# An antibody Fv against a BNR/Asp-box repeat protein

The target is a BNR/Asp-box repeat protein from Bacteroidales.

Target sequence: MPQLVTCGSEFLRINAQKNSIEYSSNGGRTWHNRFCMSSVGTFRDLLVMGADLFAATSKGLYWSRNGGATWVTRYNNSAVGEFQTLATDGAVLLAGTSKGLFASRNQGMTWERRR

Starting Fv, with its heavy chain (HC) and light chain (LC) each numbered sequentially: VH: EVQLVQSGPELKKPGASVKVSCKASGYTFTHTYINWVRQAPGQGLEWMGWIRVANGEPTYADDFKGRFVFSLDTSVSTAYLQISSLKAEDTAVYYCERSSPTSNWGQGTLVTVSS VL: DIQVTQSPSSLSASVGDRVTITCITSTDIKHALNWYQQKPGKVPKLLISGADKLQPGVPSRFSGSGSGTDFTLTISSLQPEDVATYYCLQLYSEFDTFGQGTKVEIK

Here is the predicted structure of the unmutated complex.
């Protein structure tokens, strides 16, 4: 299931039916469309890591620096497999992929295998 | 609520240095990117680069690599632009801008360089 | 780096006219393009993010369209308060690029 994340003063979520990113600025009482995109593939997971927002998609890892208003390919090399889930310990970005667990120390630009 | 307040106008001679400040409030300063944008009199907007506030890492556009330095003082939630060896063509308004869904701008700082 | 060509550089139109402004990028930027309005003497203001998402409080006569390399800002019925310079910004790469701007005036 897509996770609910806090990004700045907003909540963000994936709307799986529309394949969109929605935001709420009032504690989840109302939701508005932030991004609806066919060219990034299917959104699978979201993660906030400080100033950076990441999305695992069927077309790779996407990154936003403006709360999901725009999305840029951060990593799509098949060497790590398909991005499925995202996590962080505060310093390291972790991804569960079709090929295992991977870590990035540079905001998703390069990846190394973990177990 | 989100505010970026810049330092006042500067009048400088060629060869001097200037340091423009951009004090942020109303959000978590370290969870953002700060962009710097130049606008010479009667001219368009020019992206100079950004600084990732979480780690102080700057990225400069090619035309601004050298004499232009981005820096931070996170203890007072302030970003700085320093320009050394000022030239007449550096005369411009300099804006700071927070990467956000709504794009928050400072009021601009006029730097005038004349003999 | 990604080049952005904005056109026209200026235009003059009557109140009620439909106005279109275009930006063309040198490479596919998906939907990573913003539109800004700068009224005389004011700071820039974000109108549209992600090519087509209207910011809260922006009049519905403004719309954005396009993806890939070709992008359009449309003002469906120009109003006197729309006199401004309009800029697109590509933000797909780690280096952002503004278009040259389009000055819109009422004749």
């Amino acid at each position: 299931m897509p996770q609910l994340v806090t990004c700045g003063s907003e909540f963000l979520r994936i709307n799986a039916q529309k394949n969109s990113i929605e935001y709420s600025s009032n504690g989840g009482r109302t939701w508005h469309n932030r991004f609806c995109m066919s060219s990034v593939g299917t959104f699978r997971d979201l993660l906030v890591m400080g100033a950076d927002l990441f999305a695992a998609t069927s077309k790779g890892l996407y990154w936003s620096r403006n709360g999901g208003a725009t999305w840029v390919t951060r990593y799509n090399n098949s060497a790590v497999g398909e991005f499925q889930t995202l996590a962080t310990d505060g310093a390291v970005l972790l991804a569960g992929t079709s090929k295992g667990l991977f870590a990035s120390r540079n905001q998703g630009m390069t990846w190394e295998r973990r177990r | 609520e989100v505010q970026l307040v810049q330092s006042g106008p500067e009048l400088k001679k060629p060869g001097a240095s200037v340091k423009v400040s951009c004090k942020a409030s109303g959000y978590t300063f370290t969870h953002t990117y700060i962009n710097w944008v130049r606008q010479a009199p009667g001219q368009g907007l020019e992206w100079m680069g950004w600084i990732r506030v979480a780690n102080g890492e700057p990225t400069y556009a090619d035309d601004f690599k050298g004499r232009f330095v981005f820096s931070l003082d996170t203890s007072v939630s302030t970003a700085y632009l320093q320009i050394s060896s000022l030239k007449a063509e550096d005369t411009a308004v300099y804006y700071c801008e927070r990467s956000s869904p709504t794009s928050n701008w400072g009021q601009g700082t006029l730097v005038t360089v004349s003999s | 780096d990604i080049q952005v060509t904005q056109s026209p550089s200026s235009l003059s139109a009557s109140v009620g006219d439909r106005v279109t402004i275009t930006c063309i990028t040198s490479t596919d930027i998906k939907h990573a393009l913003n539109w800004y309005q700068q009224k005389p003497g004011k700071v820039p203001k974000l109108l549209i993010s992600g090519a087509d998402k209207l910011q809260p409080g922006v009049p519905s006569r403004f719309s954005g369209s396009g993806s890939g390399t070709d992008f359009t800002l449309t003002i469906s019925s120009l109003q006197p308060e729309d006199v401004a310079t309009y800029y697109c910004l590509q933000l797909y790469s780690e280096f952002d690029t503004f278009g040259q701007g389009t000055k819109v005036e009422i004749k």

Every structure and every effect on binding described here is computed, not measured.

## The light chain and CDR-H3 beside target residues 65 to 71

Round 1 makes the substitution LC L91I in CDR-L3, and the modelled interaction gets much weaker. In the starting design, LC Leu91 rests against target Thr70. Isoleucine is just as large and similarly hydrophobic, but it branches next to the backbone, which may be awkward here. The variant cannot be placed reliably on the target, so that explanation is tentative.

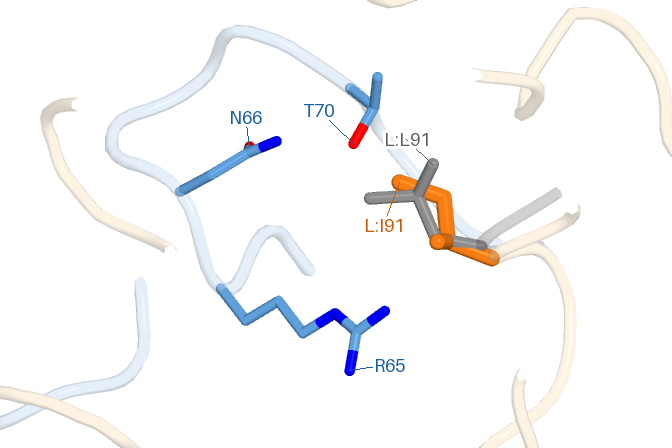
LC L91I near target Arg65, Asn66 and Thr70, with the old side chain in gray, the new one in orange and target residues in blue. Here and below, any dashes link polar atoms that lie close in one sampled model; the text follows the consensus of the predictions, so the two can differ.

Round 2 tries LC S49E in the framework and scores far below the starting design. LC Ser49 only grazes target Ala69. Glutamate brings a longer, charged side chain to a spot where that alanine offers no compensating charge. Crowding or charge burial could be responsible, though there is no dependable structure to confirm either.

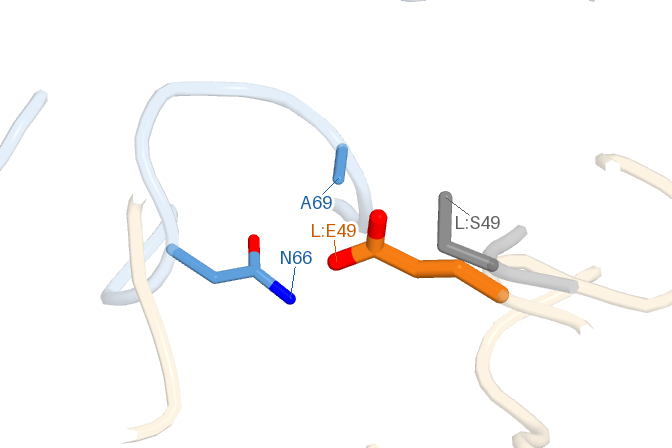
LC S49E beside target Asn66 and Ala69.

Round 3 combines HC P101R/LC A32E/LC S49V, and the result is predicted to bind far more weakly. HC Pro101 in CDR-H3 lies against target Arg34, Asn66 and Gly67, while LC Ala32 in CDR-L1 brushes target Thr70 and Trp71. The new arginine could be repelled by target Arg34, and both LC substitutions add bulk where small residues stood. The bound arrangement is uncertain, and the loss cannot be assigned to any one change.

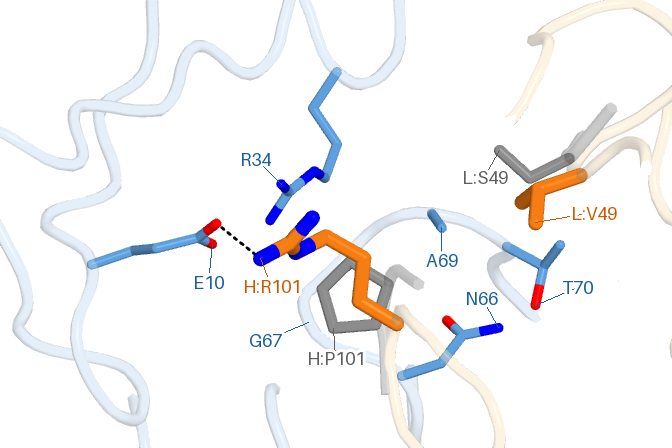
HC P101R and LC S49V with target Glu10, Arg34, Asn66, Gly67, Ala69 and Thr70.

In round 4, HC S99R in CDR-H3 is predicted to be very harmful. HC Ser99 touches and hydrogen-bonds to target Arg65, which is also surrounded by HC Tyr33, HC Asn35, HC Trp50 and LC Asp96. No trustworthy complex emerges, but a second arginine would plausibly crowd this site and repel the first. The starting design remains the running best.

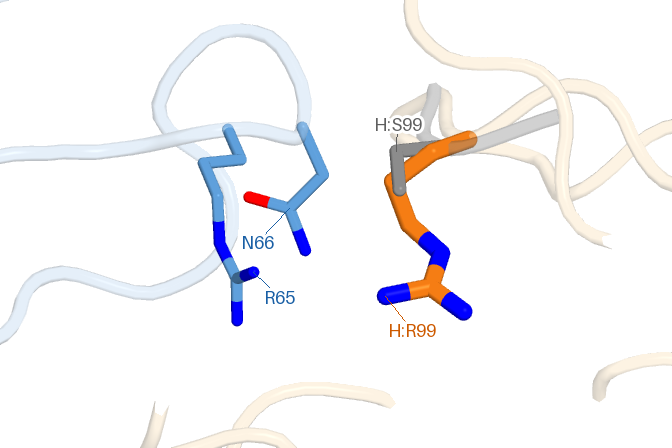
HC S99R next to target Arg65 and Asn66.

## CDR-L1 and the surroundings of target Arg65

Round 5 reverses a charge in CDR-L1 with LC K30E, and the modelled interaction gets stronger. LC Lys30 leans on target Ser39, whereas the glutamate lies against target Val72 and Thr73 and hydrogen-bonds to both the backbone and the side chain of that threonine. A carboxylate can accept hydrogen bonds from a strand in a way that lysine cannot, which probably explains the gain. Elsewhere, HC His31 shifts from target Gly50 to Gly8, HC Tyr33 leaves target Trp63, and HC Arg52 leaves target Gln107. This variant becomes the running best.

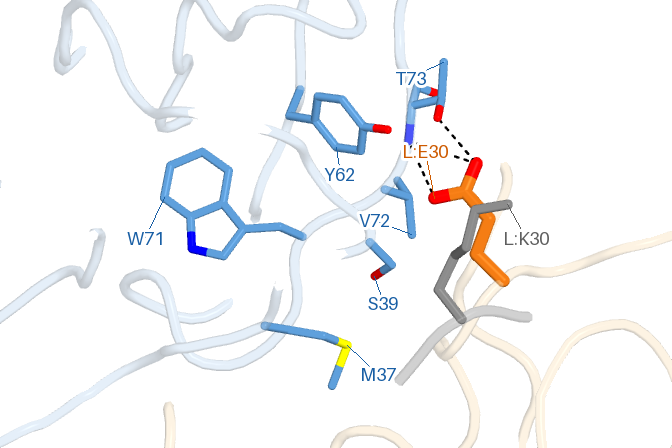
LC K30E among target Met37, Ser39, Val72 and Thr73.

Round 6 tests HC S100G in CDR-H3, which scores about level with the running best. Serine and glycine both make only glancing contact with target Asn66, although neighbouring HC Pro101 loses its contact with that residue. The serine hydroxyl appears to contribute little. The substitution is not kept.

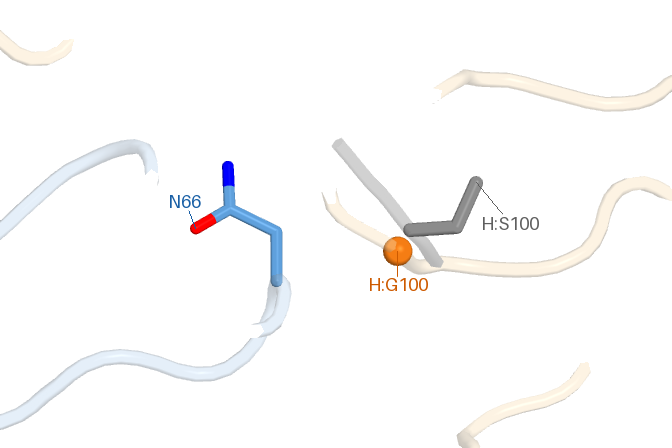
HC S100G alongside target Asn66.

Round 7 introduces LC L91M, which is superior by the score and is carried forward. In the running best, LC Leu91 hydrogen-bonds to target Arg65 through its backbone. Methionine preserves that bond and also packs against the arginine. Meanwhile, HC Arg52 regains target Gln107 and comes near the like charge of target Arg74. Together with round 1, this suggests that shape matters at LC position 91: a flexible, unbranched chain seems to fit best, and branching beside the backbone worst.

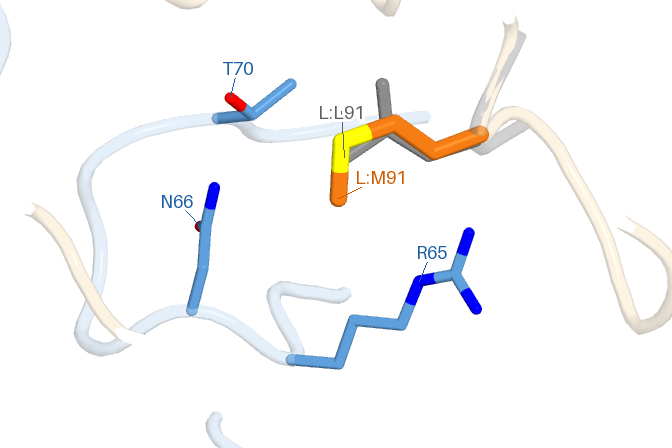
LC L91M with target Arg65, Asn66 and Thr70.

## Contacts with target Asp52, Val72 and Thr73

Round 8 applies HC R52Y/LC E30Y/LC Y92N and scores far below the running best. HC Arg52 in CDR-H2 forms a salt bridge with target Asp52, LC Glu30 holds target Thr73, and LC Tyr92 in CDR-L3 covers target Val72. The substitutions remove the positive charge, the carboxylate and the ring behind these contacts. With no reliable placement of the variant, their separate costs are unknown.

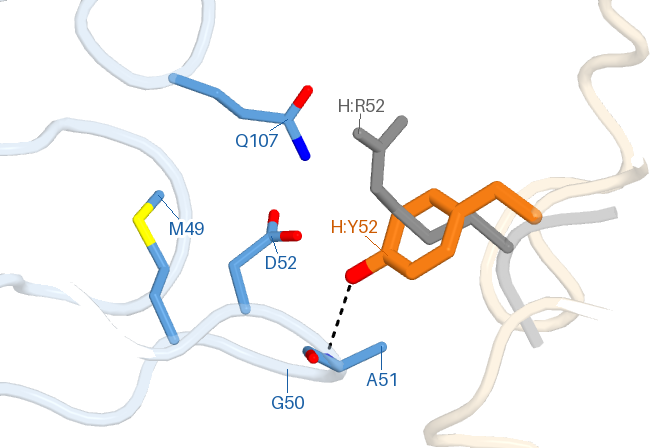
HC R52Y near target Gly50, Ala51, Asp52 and Gln107.

Round 9 makes LC E30N alone, and the design is predicted to bind much more weakly. Asparagine hydrogen-bonds to target Ser39 but gives up the glutamate's contacts with target Val72 and Thr73. LC Met91 also loses its backbone bond to target Arg65, and HC His31 slips from target Gly8 back to Gly50. The shorter, neutral amide apparently lacks the reach or charge to hold the strand, so LC Glu30 stays.

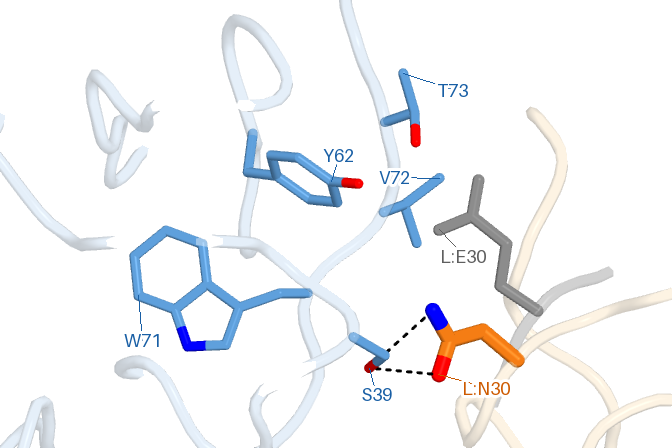
LC E30N with target Ser39, Tyr62, Val72 and Thr73.

## CDR-H1 and CDR-L3

In round 10, HC T28Q in CDR-H1 is predicted to be harmless, with no real benefit. HC Thr28 skims target Gly8 and Ser9, and the longer glutamine settles more fully against that glycine. Extra contact at this edge seems to be worth little, and threonine is retained.

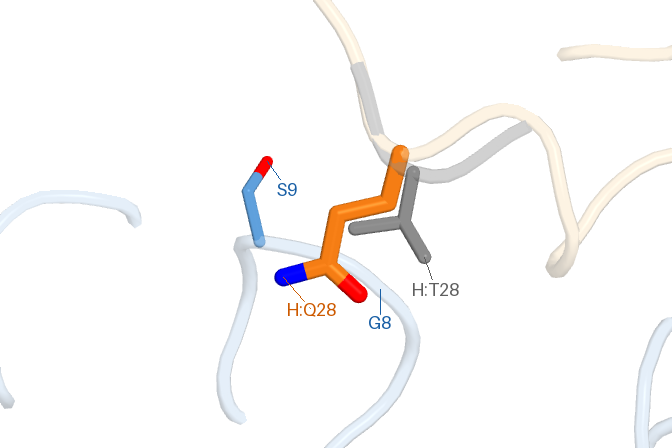
HC T28Q beside target Gly8 and Ser9.

Round 11 places HC T32P in the same loop, and the variant is far inferior by the score. Both side chains make only marginal contact with target Ala51, but the surroundings change. HC Tyr33 stops packing against target Asp52, and HC Arg52 moves away from target Gln107 and Arg74. New contacts from HC Ser100 to target Asn66 and Gly67 do not compensate. Proline restricts the backbone and removes its amide hydrogen, so it may disturb how the loop presents its other residues. The running best is unchanged.

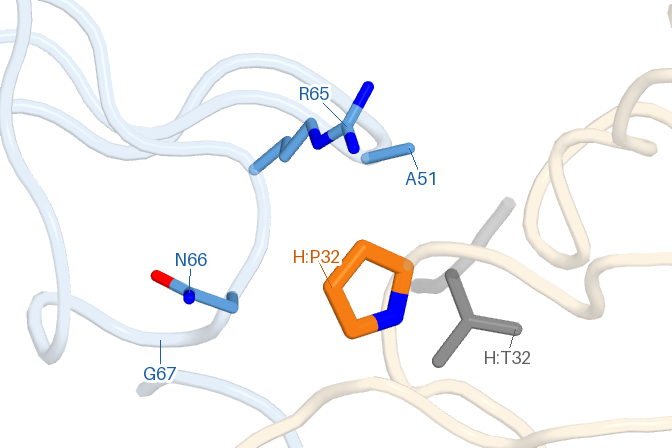
HC T32P with target Ala51, Arg65, Asn66 and Gly67.

Round 12 pairs HC H31S/LC Y92F, and the design is predicted to bind more tightly, becoming the running best. HC His31 rests on target Gly8, whereas serine only brushes target Gly8, Gly50 and Ala51. LC Phe92 keeps the tyrosine's contact with target Val72, a nonpolar partner with no need for a hydroxyl. The contacts do not clearly explain the gain, and neither substitution can be credited alone.

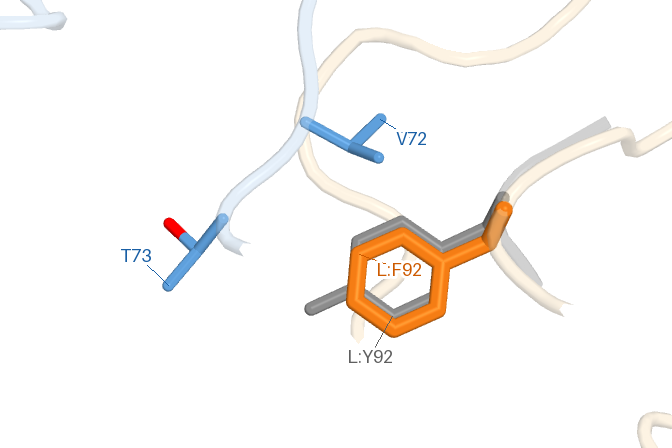
LC Y92F next to target Val72 and Thr73.

Round 13 tries HC Y33H in CDR-H1, leaving the modelled interaction about as strong as before. HC Tyr33 lies against target Ala51, Asp52 and Arg65 and hydrogen-bonds to the aspartate. Histidine keeps that bond and adds another to the backbone of target Ala51, though it no longer packs against the aspartate. Other losses may offset the new bond, including the backbone bond from LC Met91 to target Arg65 and the contact of LC Glu94 with target Met109. The variant is not adopted.

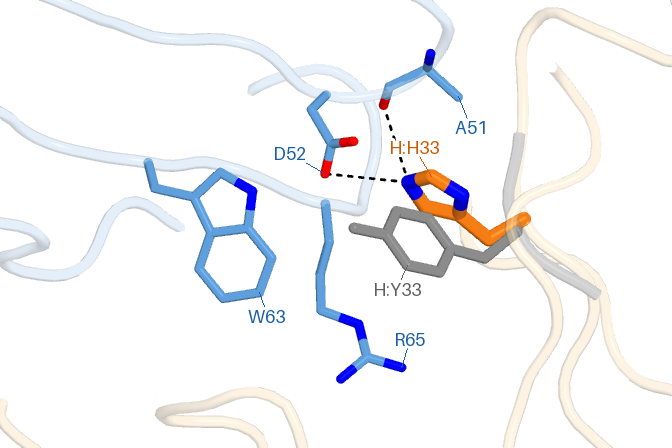
HC Y33H among target Ala51, Asp52, Trp63 and Arg65.

Round 14 makes HC T30N/HC T32L, a pair predicted to be very harmful, and neither is kept. Both threonines lightly touch target Ala51. The asparagine instead grazes target Gly8, and the leucine reaches toward target Cys7, Ala51, Arg65 and Gly67 without packing firmly. Some contacts appear elsewhere, but HC Tyr33 again loses its packing against target Asp52. The parallel with round 11 suggests that HC Thr32 helps position the loop, although HC T30N may share the blame.

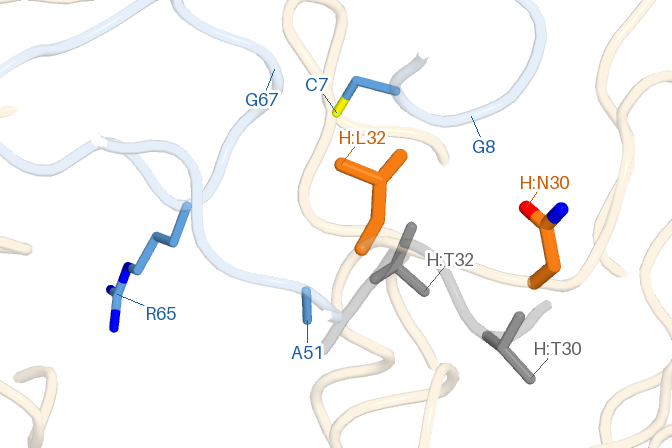
HC T30N and HC T32L with target Cys7, Gly8, Ala51, Arg65 and Gly67.

Round 15 combines HC Y33H/HC S100G/LC D96N, which scores above the running best and replaces it. HC His33 again bonds to target Asp52 and the backbone of target Ala51, while HC Gly100 skims target Asn66 and Gly67. In CDR-L3, the salt bridge from LC Asp96 to target Arg65 becomes a hydrogen bond from neutral asparagine. HC Trp50 gains contact with target Trp63, and HC Pro101 loses target Asn66 and Ala69. Each HC substitution makes little difference alone in earlier rounds, so the gain may come from LC D96N or from the combination; no variant separates these possibilities.

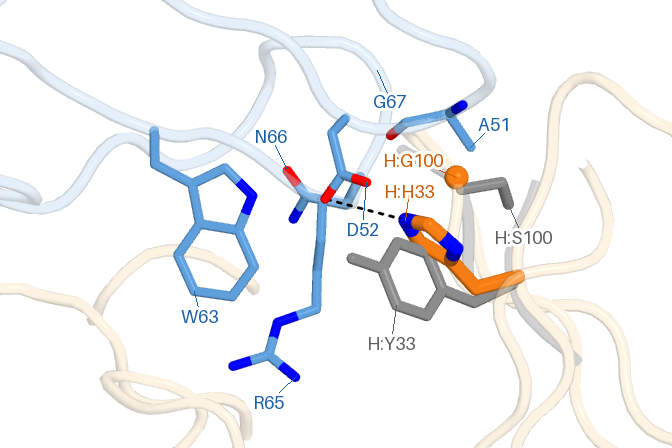
HC Y33H and HC S100G with target Ala51, Asp52, Trp63, Arg65, Asn66 and Gly67.

## The interface as a whole

The best design overall comes from round 15 and carries HC H31S/Y33H/S100G and LC K30E/L91M/Y92F/D96N. It scores far above the starting design, and its interface is predicted with confidence.

Final sequence: VH: EVQLVQSGPELKKPGASVKVSCKASGYTFTSTHINWVRQAPGQGLEWMGWIRVANGEPTYADDFKGRFVFSLDTSVSTAYLQISSLKAEDTAVYYCERSGPTSNWGQGTLVTVSS VL: DIQVTQSPSSLSASVGDRVTITCITSTDIEHALNWYQQKPGKVPKLLISGADKLQPGVPSRFSGSGSGTDFTLTISSLQPEDVATYYCLQMFSEFNTFGQGTKVEIK

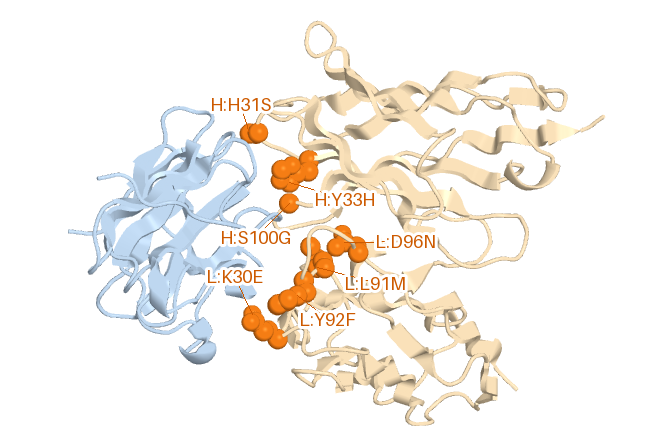
The whole final complex, with the target in pale blue, the binder in pale orange and side chains that differ from the start as orange spheres.

The predictions favor a binder that encloses target Arg65. HC His33, HC Trp50 and an unbranched LC Met91 supply packing, while LC Asn96 and the backbones of LC Met91 and LC Ser93 supply hydrogen bonds. A salt bridge to this arginine appears dispensable.

Around that centre, the predictions favor glutamate at LC position 30 to bond with target Thr73, and a hydrogen-bonding ring, histidine or tyrosine, at HC position 33 for target Asp52. The best design also keeps an aromatic ring at LC position 92 on target Val72, HC Pro101 against target Arg34 and Gly67, and salt bridges from HC Arg52 to target Asp52 and from LC Glu94 to target Arg74.

HC position 28 tolerates glutamine, and HC position 100 tolerates glycine. The predictions disfavor arginine at HC position 99, isoleucine at LC position 91, asparagine at LC position 30 and glutamate at LC position 49. They also favor leaving HC Thr32 in place, even though it scarcely meets the target.